# Side-chain requirements of a nanobody against a DsrE/DsrF-like protein

The target was a DsrE/DsrF-like family protein from Cytophagales.

Target sequence: MKRSFLLTLFLIFGLGATWAQNNKTKQHKVVIQLTTPDTAAYRALSKQLNNLISVWKDADVVVVVHNKGINMLKKNTSNVSEEIKQLSGRGVKFLACEFTMQQQKLTKEDMLEGIFYTPYGLIEIITRQENGYHYLKGGF

Starting nanobody, numbered sequentially along the chain: QVQLVESGGALVQPGGSLRLSCAASGFTSRITVVRWYRQAPGKEREWVAGMIVSDDRKSYEDSVKGRFTISRDDARNTVYLQMNSLKPEDTAVYYCNVNARDSYWGQGTQVTVSS

All structures and binding changes were computed by a predictive model, and none was measured.

## The CDR loops and the charged residues of the target

The first variant, D55S+S103I, was predicted to be far less potent at binding than the starting design, which remained the template. In CDR2, binder Asp55 had formed a salt bridge with target Arg128, while Ser103 in CDR3 had only grazed target Gly89. Serine cannot supply the negative charge and isoleucine needs more room, but the variant could not be placed reliably, so neither explanation could be confirmed.

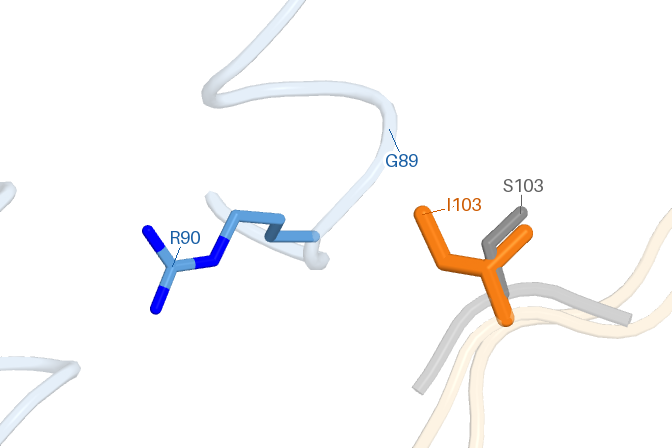
S103I, superposed on the template pose near target Gly89 and Arg90, with the old side chain in gray, the new one in orange and target residues in blue. Here and below, any dashes link polar atoms that lie close in one sampled model; the text follows the consensus of the predictions, so the two can differ.

There was reason to expect that R30T+R57K made binding neither stronger nor weaker, and the template was kept. In CDR1, Thr30 gave up the hydrogen bond from Arg30 to target Gln27. In CDR2, Lys57 preserved the salt bridge with target Glu124 and rested against Leu95, but lost both a hydrogen bond to the Tyr117 backbone and an unfavorable proximity to Arg128. These changes may have offset one another.

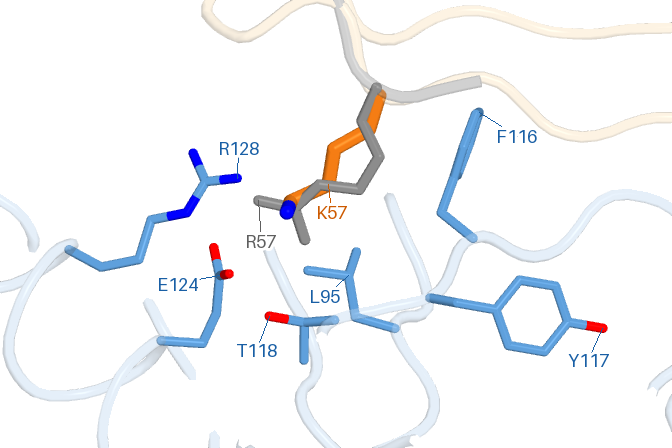
R57K beside target Leu95, Tyr117, Glu124 and Arg128.

V33I+R101K gave a binder modelled as far tighter, and it became the template. In CDR1, Val33 had lain against target Lys93 and Phe116; in a shifted pose, Ile33 met Gly91 and Lys93. In CDR3, Lys101 only brushed target Lys57 and Asp58, against which Arg101 had packed. The extra carbon of isoleucine may have fitted the surface left open by glycine, although the contributions of the two mutations were not separated.

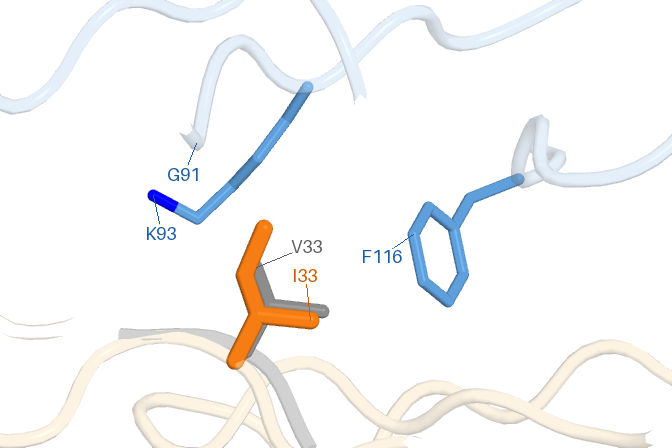
V33I beside target Gly91, Lys93 and Phe116.

Predicted affinity was sharply reduced after S59G, which was discarded. Ser59 in CDR2 had hydrogen-bonded to the backbone of target Ile115 and packed against Phe116, whereas glycine kept only a faint contact with Phe116. A new hydrogen bond from binder Asp62 to the backbone of target Glu109 did not compensate. The serine hydroxyl probably anchored this edge of the interface, and glycine may also have loosened the binder's backbone.

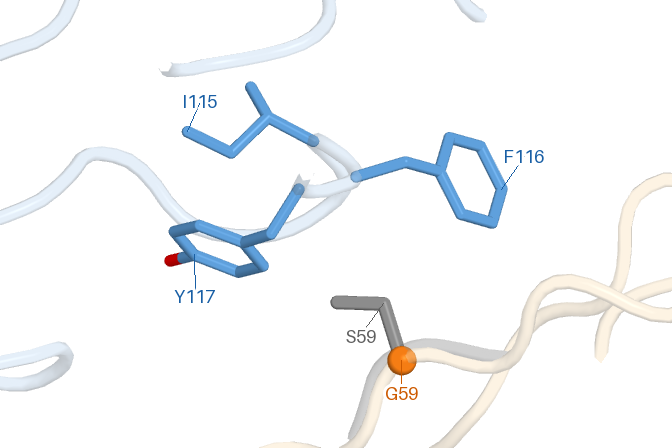
S59G beside target Ile115, Phe116 and Tyr117.

Introduced into the template, K58T+K101R produced no net change in predicted binding and was not adopted. Before and after mutation, binder position 58 in CDR2 only skimmed target Phe116, as position 101 did Lys57 and Asp58. The pose shifted, bringing binder Ile31 and Asn77 against target Trp19. Because restoring Arg101 carried no evident cost here, Ile33 seemed the likelier source of the earlier gain.

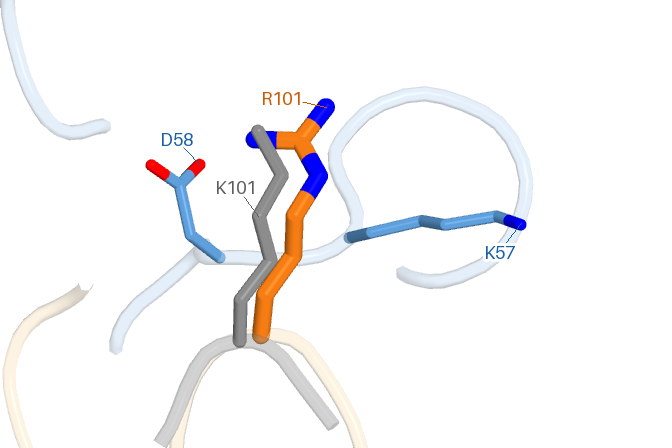
K101R beside target Lys57 and Asp58.

## The surface around target Lys93 and Phe116

I52V+D102E rendered the binder far less potent in the prediction and was rejected. Ile52 in CDR2 had packed against target Lys93 and Phe116, while Asp102 in CDR3 had scarcely reached Lys57. Shortening the isoleucine could have weakened this nonpolar packing, but the model found no dependable pose, and an effect of Glu102 could not be excluded.

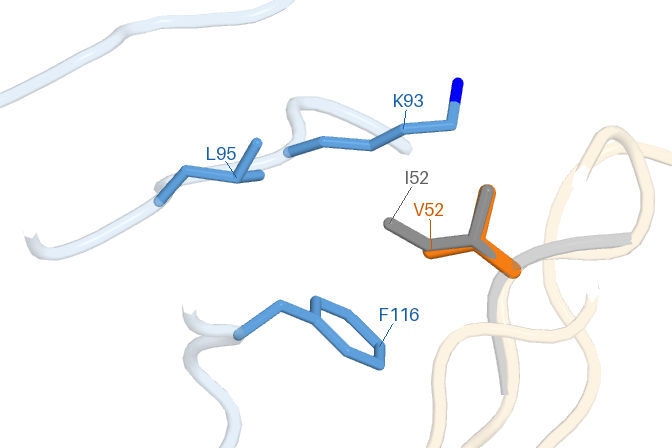
I52V, superposed on the template pose near target Lys93, Leu95 and Phe116.

I33T+S103T was expected to make binding much weaker, so the template stood. Binder Thr33 retained contact with target Lys93 but lost Gly91, and Thr103 lay only marginally against Gly89 and Arg90. The pose moved, placing binder Ile31 and Asp74 on target Trp19. A smaller, polar residue plausibly covered the surface less well than Ile33, although that mutation was not tested alone.

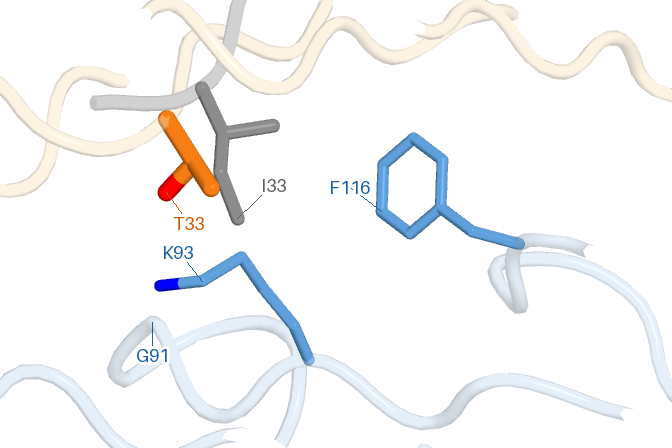
I33T beside target Gly91, Lys93 and Phe116.

The I52M variant was modelled as far looser than the template and was set aside. Binder Met52 still packed against target Lys93 and Phe116 and also reached Leu95, so the contacts did not explain the loss. One possibility was that flexible methionine reproduced the shape of branched isoleucine poorly.

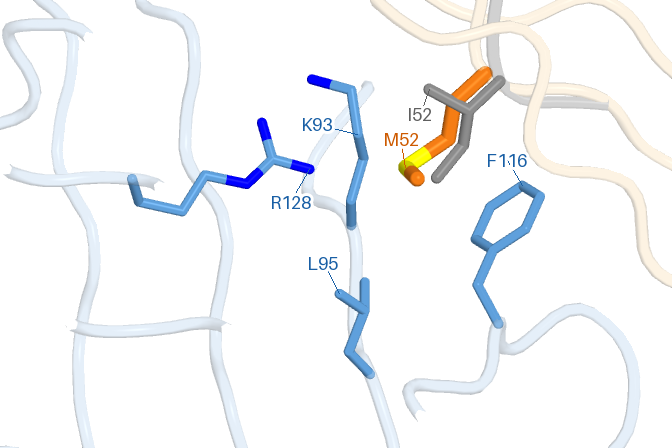
I52M beside target Lys93, Leu95, Phe116 and Arg128.

## The target loops and their neighboring strands

Computed affinity improved after T32K, and this variant became the template. Thr32 in CDR1 had made only glancing contact with target Gln27 and Lys93. Lys32 hydrogen-bonded to the backbones of target Lys57, Ala59 and Arg90 and packed against Asp58 and Gly91. Its long chain and terminal amine probably suited the carbonyl oxygens gathered there. As the pose shifted, binder Arg30 also engaged target Asp58, while binder Arg35 lost its bond to the Ser88 backbone and binder Asn99 its packing on Gly91.

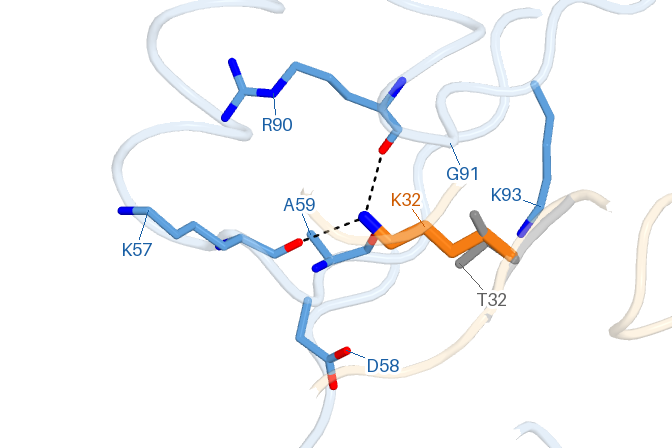
T32K, with the earlier binder superposed on the new pose, beside target Lys57, Asp58, Ala59, Arg90 and Gly91.

In this template, I52W+N99D produced a loss in predicted binding and was not retained. Binder Trp52 extended beyond target Lys93 and Phe116 to Val62, Leu95 and Arg128. In CDR3, Asp99 stayed against target Gly89 but lost the hydrogen bond to its backbone, consistent with aspartate lacking the amide donor of asparagine. The salt bridge from binder Arg30 to target Asp58 also disappeared. Either mutation could have been responsible.

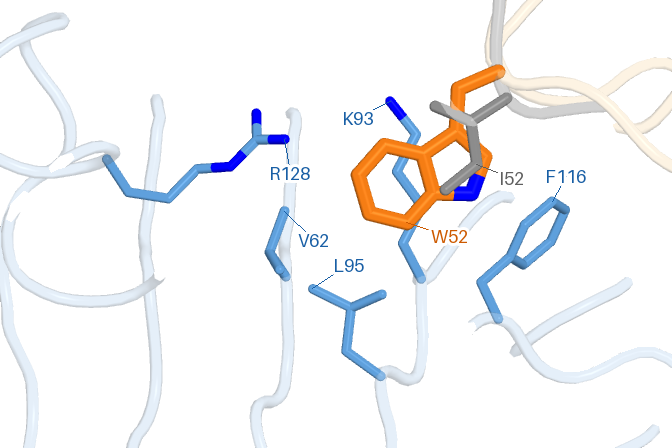
I52W beside target Val62, Lys93, Leu95, Phe116 and Arg128.

T28E+I33Y was predicted to render the binder much less potent and was dropped. Thr28 in CDR1 had made no persistent contact, whereas Ile33 had sat against target Gly91, Lys93 and Phe116. A tyrosine ring may have been too large for that site, though no trustworthy pose emerged to show this.

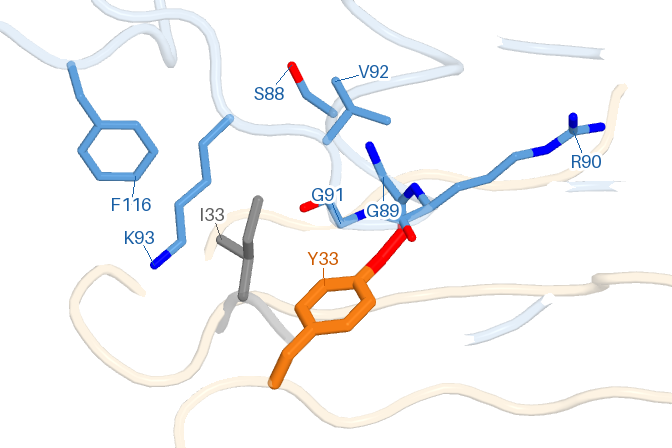
I33Y beside target Gly91, Lys93 and Phe116.

There was reason to expect far weaker binding from S59R, and the template was unchanged. The mutation removed the binder hydroxyl that had bonded to the backbone of target Ile115, and the model no longer settled on a pose. Together with S59G, this suggested a closely fitted site that needed a small polar side chain.

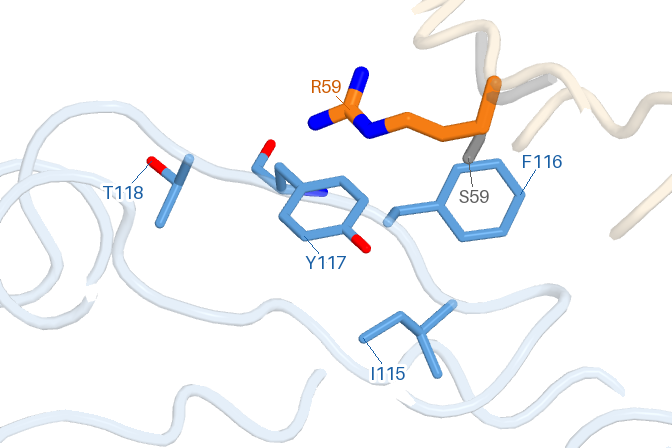
S59R, superposed on the template pose near target Ile115, Phe116 and Tyr117.

N99K yielded a binder computed to be much looser, and it was discarded. Binder Lys99 lay against target Arg90 and Gly91 without the hydrogen bond to the Gly89 backbone. In the altered pose, binder Lys32 gained a salt bridge with target Asp58, but binder Arg30 lost its packing on Gln27 and Asp58. As aspartate had also forfeited the Gly89 bond, a short neutral amide appeared better suited than either charge.

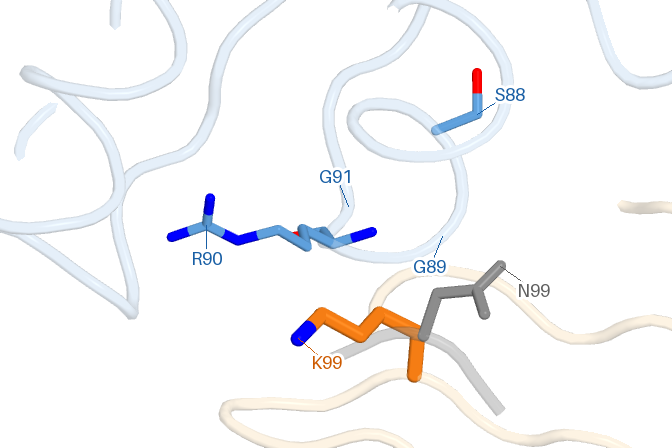
N99K beside target Ser88, Gly89, Arg90 and Gly91.

## The flanks of the interface

Predicted affinity was reduced after S29R+R57F, which was not carried forward. In CDR1, Arg29 replaced a serine that hardly met the target, packing against target Lys57 and forming a salt bridge with Asp58. Binder Arg30 lost its own bridge to Asp58, however, so one pairing simply replaced another. Binder Phe57 lay against target Leu95, Tyr117, Thr118 and Glu124 but could form neither the salt bridge nor the hydrogen bond of arginine, which may have contributed.

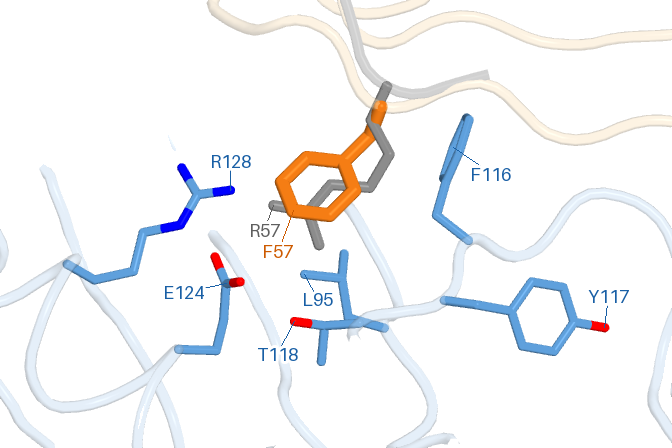
R57F beside target Leu95, Tyr117, Thr118 and Glu124.

Introduced into the template, R35Q+R57W produced a large loss in modelled binding and was rejected. In CDR1, the shorter Gln35 lost the hydrogen bond from Arg35 to the backbone of target Gly114. Binder Trp57 kept contact with target Phe116 but lacked the bonds to Tyr117 and Glu124. The pose also shifted, costing binder Arg30 and Lys32 some of their contacts. The missing polar interactions at either mutated position were a plausible cause.

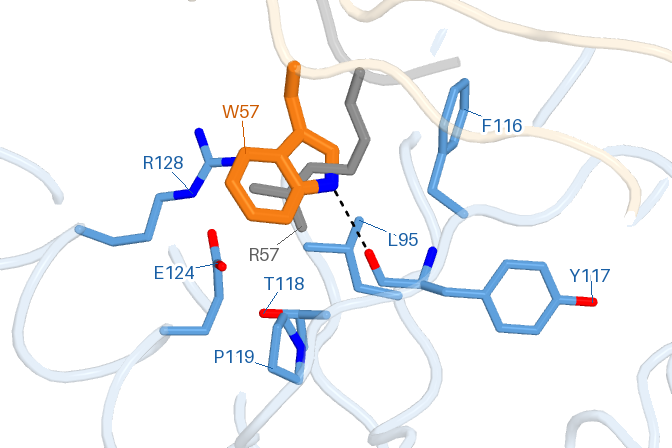
R57W beside target Phe116, Tyr117, Glu124 and Arg128.

T28I+S54N left the binder less potent by prediction, and the template was kept. Binder position 28 still had no lasting contact, and Asn54 in CDR2 merely added light touches on target Arg128 and Tyr133 to those on Asp60 and Lys93. These local contacts explained little. Elsewhere, binder Arg30 lost contacts with target Asp58 and binder Lys32 its bond to Arg90, perhaps outweighing new bonds from binder Arg35 and Asp102.

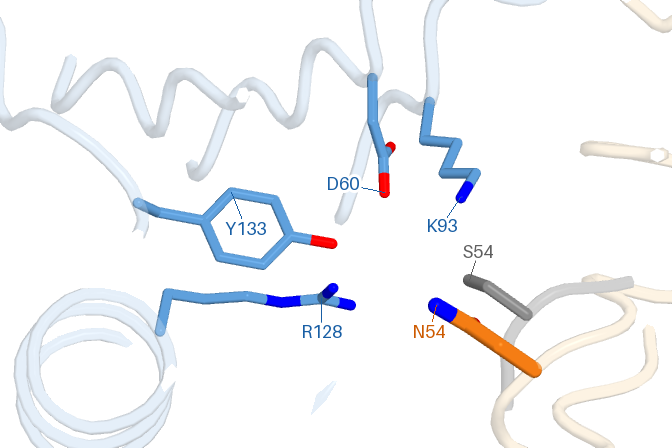
S54N beside target Asp60, Lys93, Arg128 and Tyr133.

N99L+A100F was expected to make binding far weaker and was not adopted. Binder Leu99 packed against target Gly91 but had no polar group to bond to Gly89. In CDR3, Ala100 had lightly touched target Gly89 to Gly91, whereas Phe100 only grazed Asp58. The pose moved, and binder Arg30 lost contacts with target Gln27 and Asp58. This again suggested a need for the Asn99 amide, although the bulk of Phe100 may have contributed.

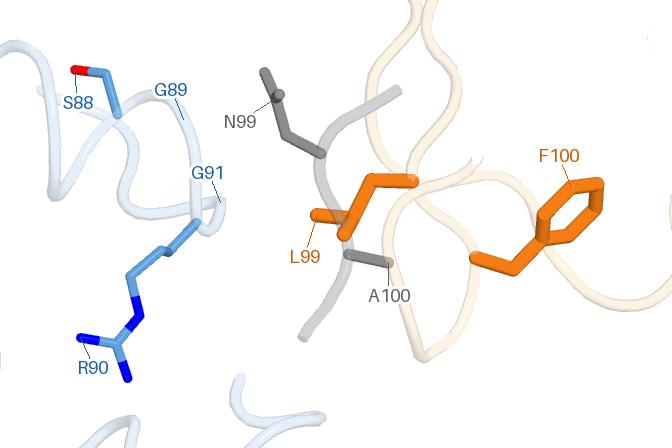
N99L+A100F beside target Ser88, Gly89, Arg90 and Gly91.

## The interface as a whole

The best design was T32K+V33I+R101K, which was predicted to bind far more strongly than the starting nanobody and had a confidently modelled interface.

Final sequence: QVQLVESGGALVQPGGSLRLSCAASGFTSRIKIVRWYRQAPGKEREWVAGMIVSDDRKSYEDSVKGRFTISRDDARNTVYLQMNSLKPEDTAVYYCNVNAKDSYWGQGTQVTVSS

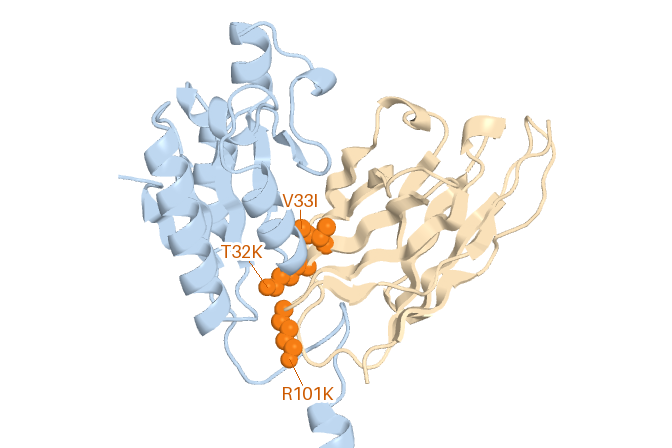
The final complex, with the target in pale blue, the binder in pale orange and the side chains that differ from the start as orange spheres.

The predictions favored a binder that hydrogen-bonded to the exposed backbone of the target. This called for a long donor, lysine, at position 32 to reach target Lys57, Ala59 and Arg90, a small hydroxyl at 59 for Ile115, and a neutral amide at 99 for Gly89. Each preference was supported by a single mutation. Between these anchors, isoleucines at binder positions 33 and 52 best covered the surface around target Lys93 and Phe116, while Ile31 and nearby framework residues surrounded target Trp19.

Less directly, paired mutations favored keeping binder Asp55 opposite target Arg128, a positive residue at 57 opposite Glu124, and binder Arg35 near the Gly114 backbone. Position 101 appeared to accept lysine or arginine. The predictions argued against replacing binder Ser59 or Asn99, reshaping Ile33 or Ile52, and placing an aromatic ring at 57. Variants that gained packing while giving up polar anchors were consistently predicted to bind more weakly.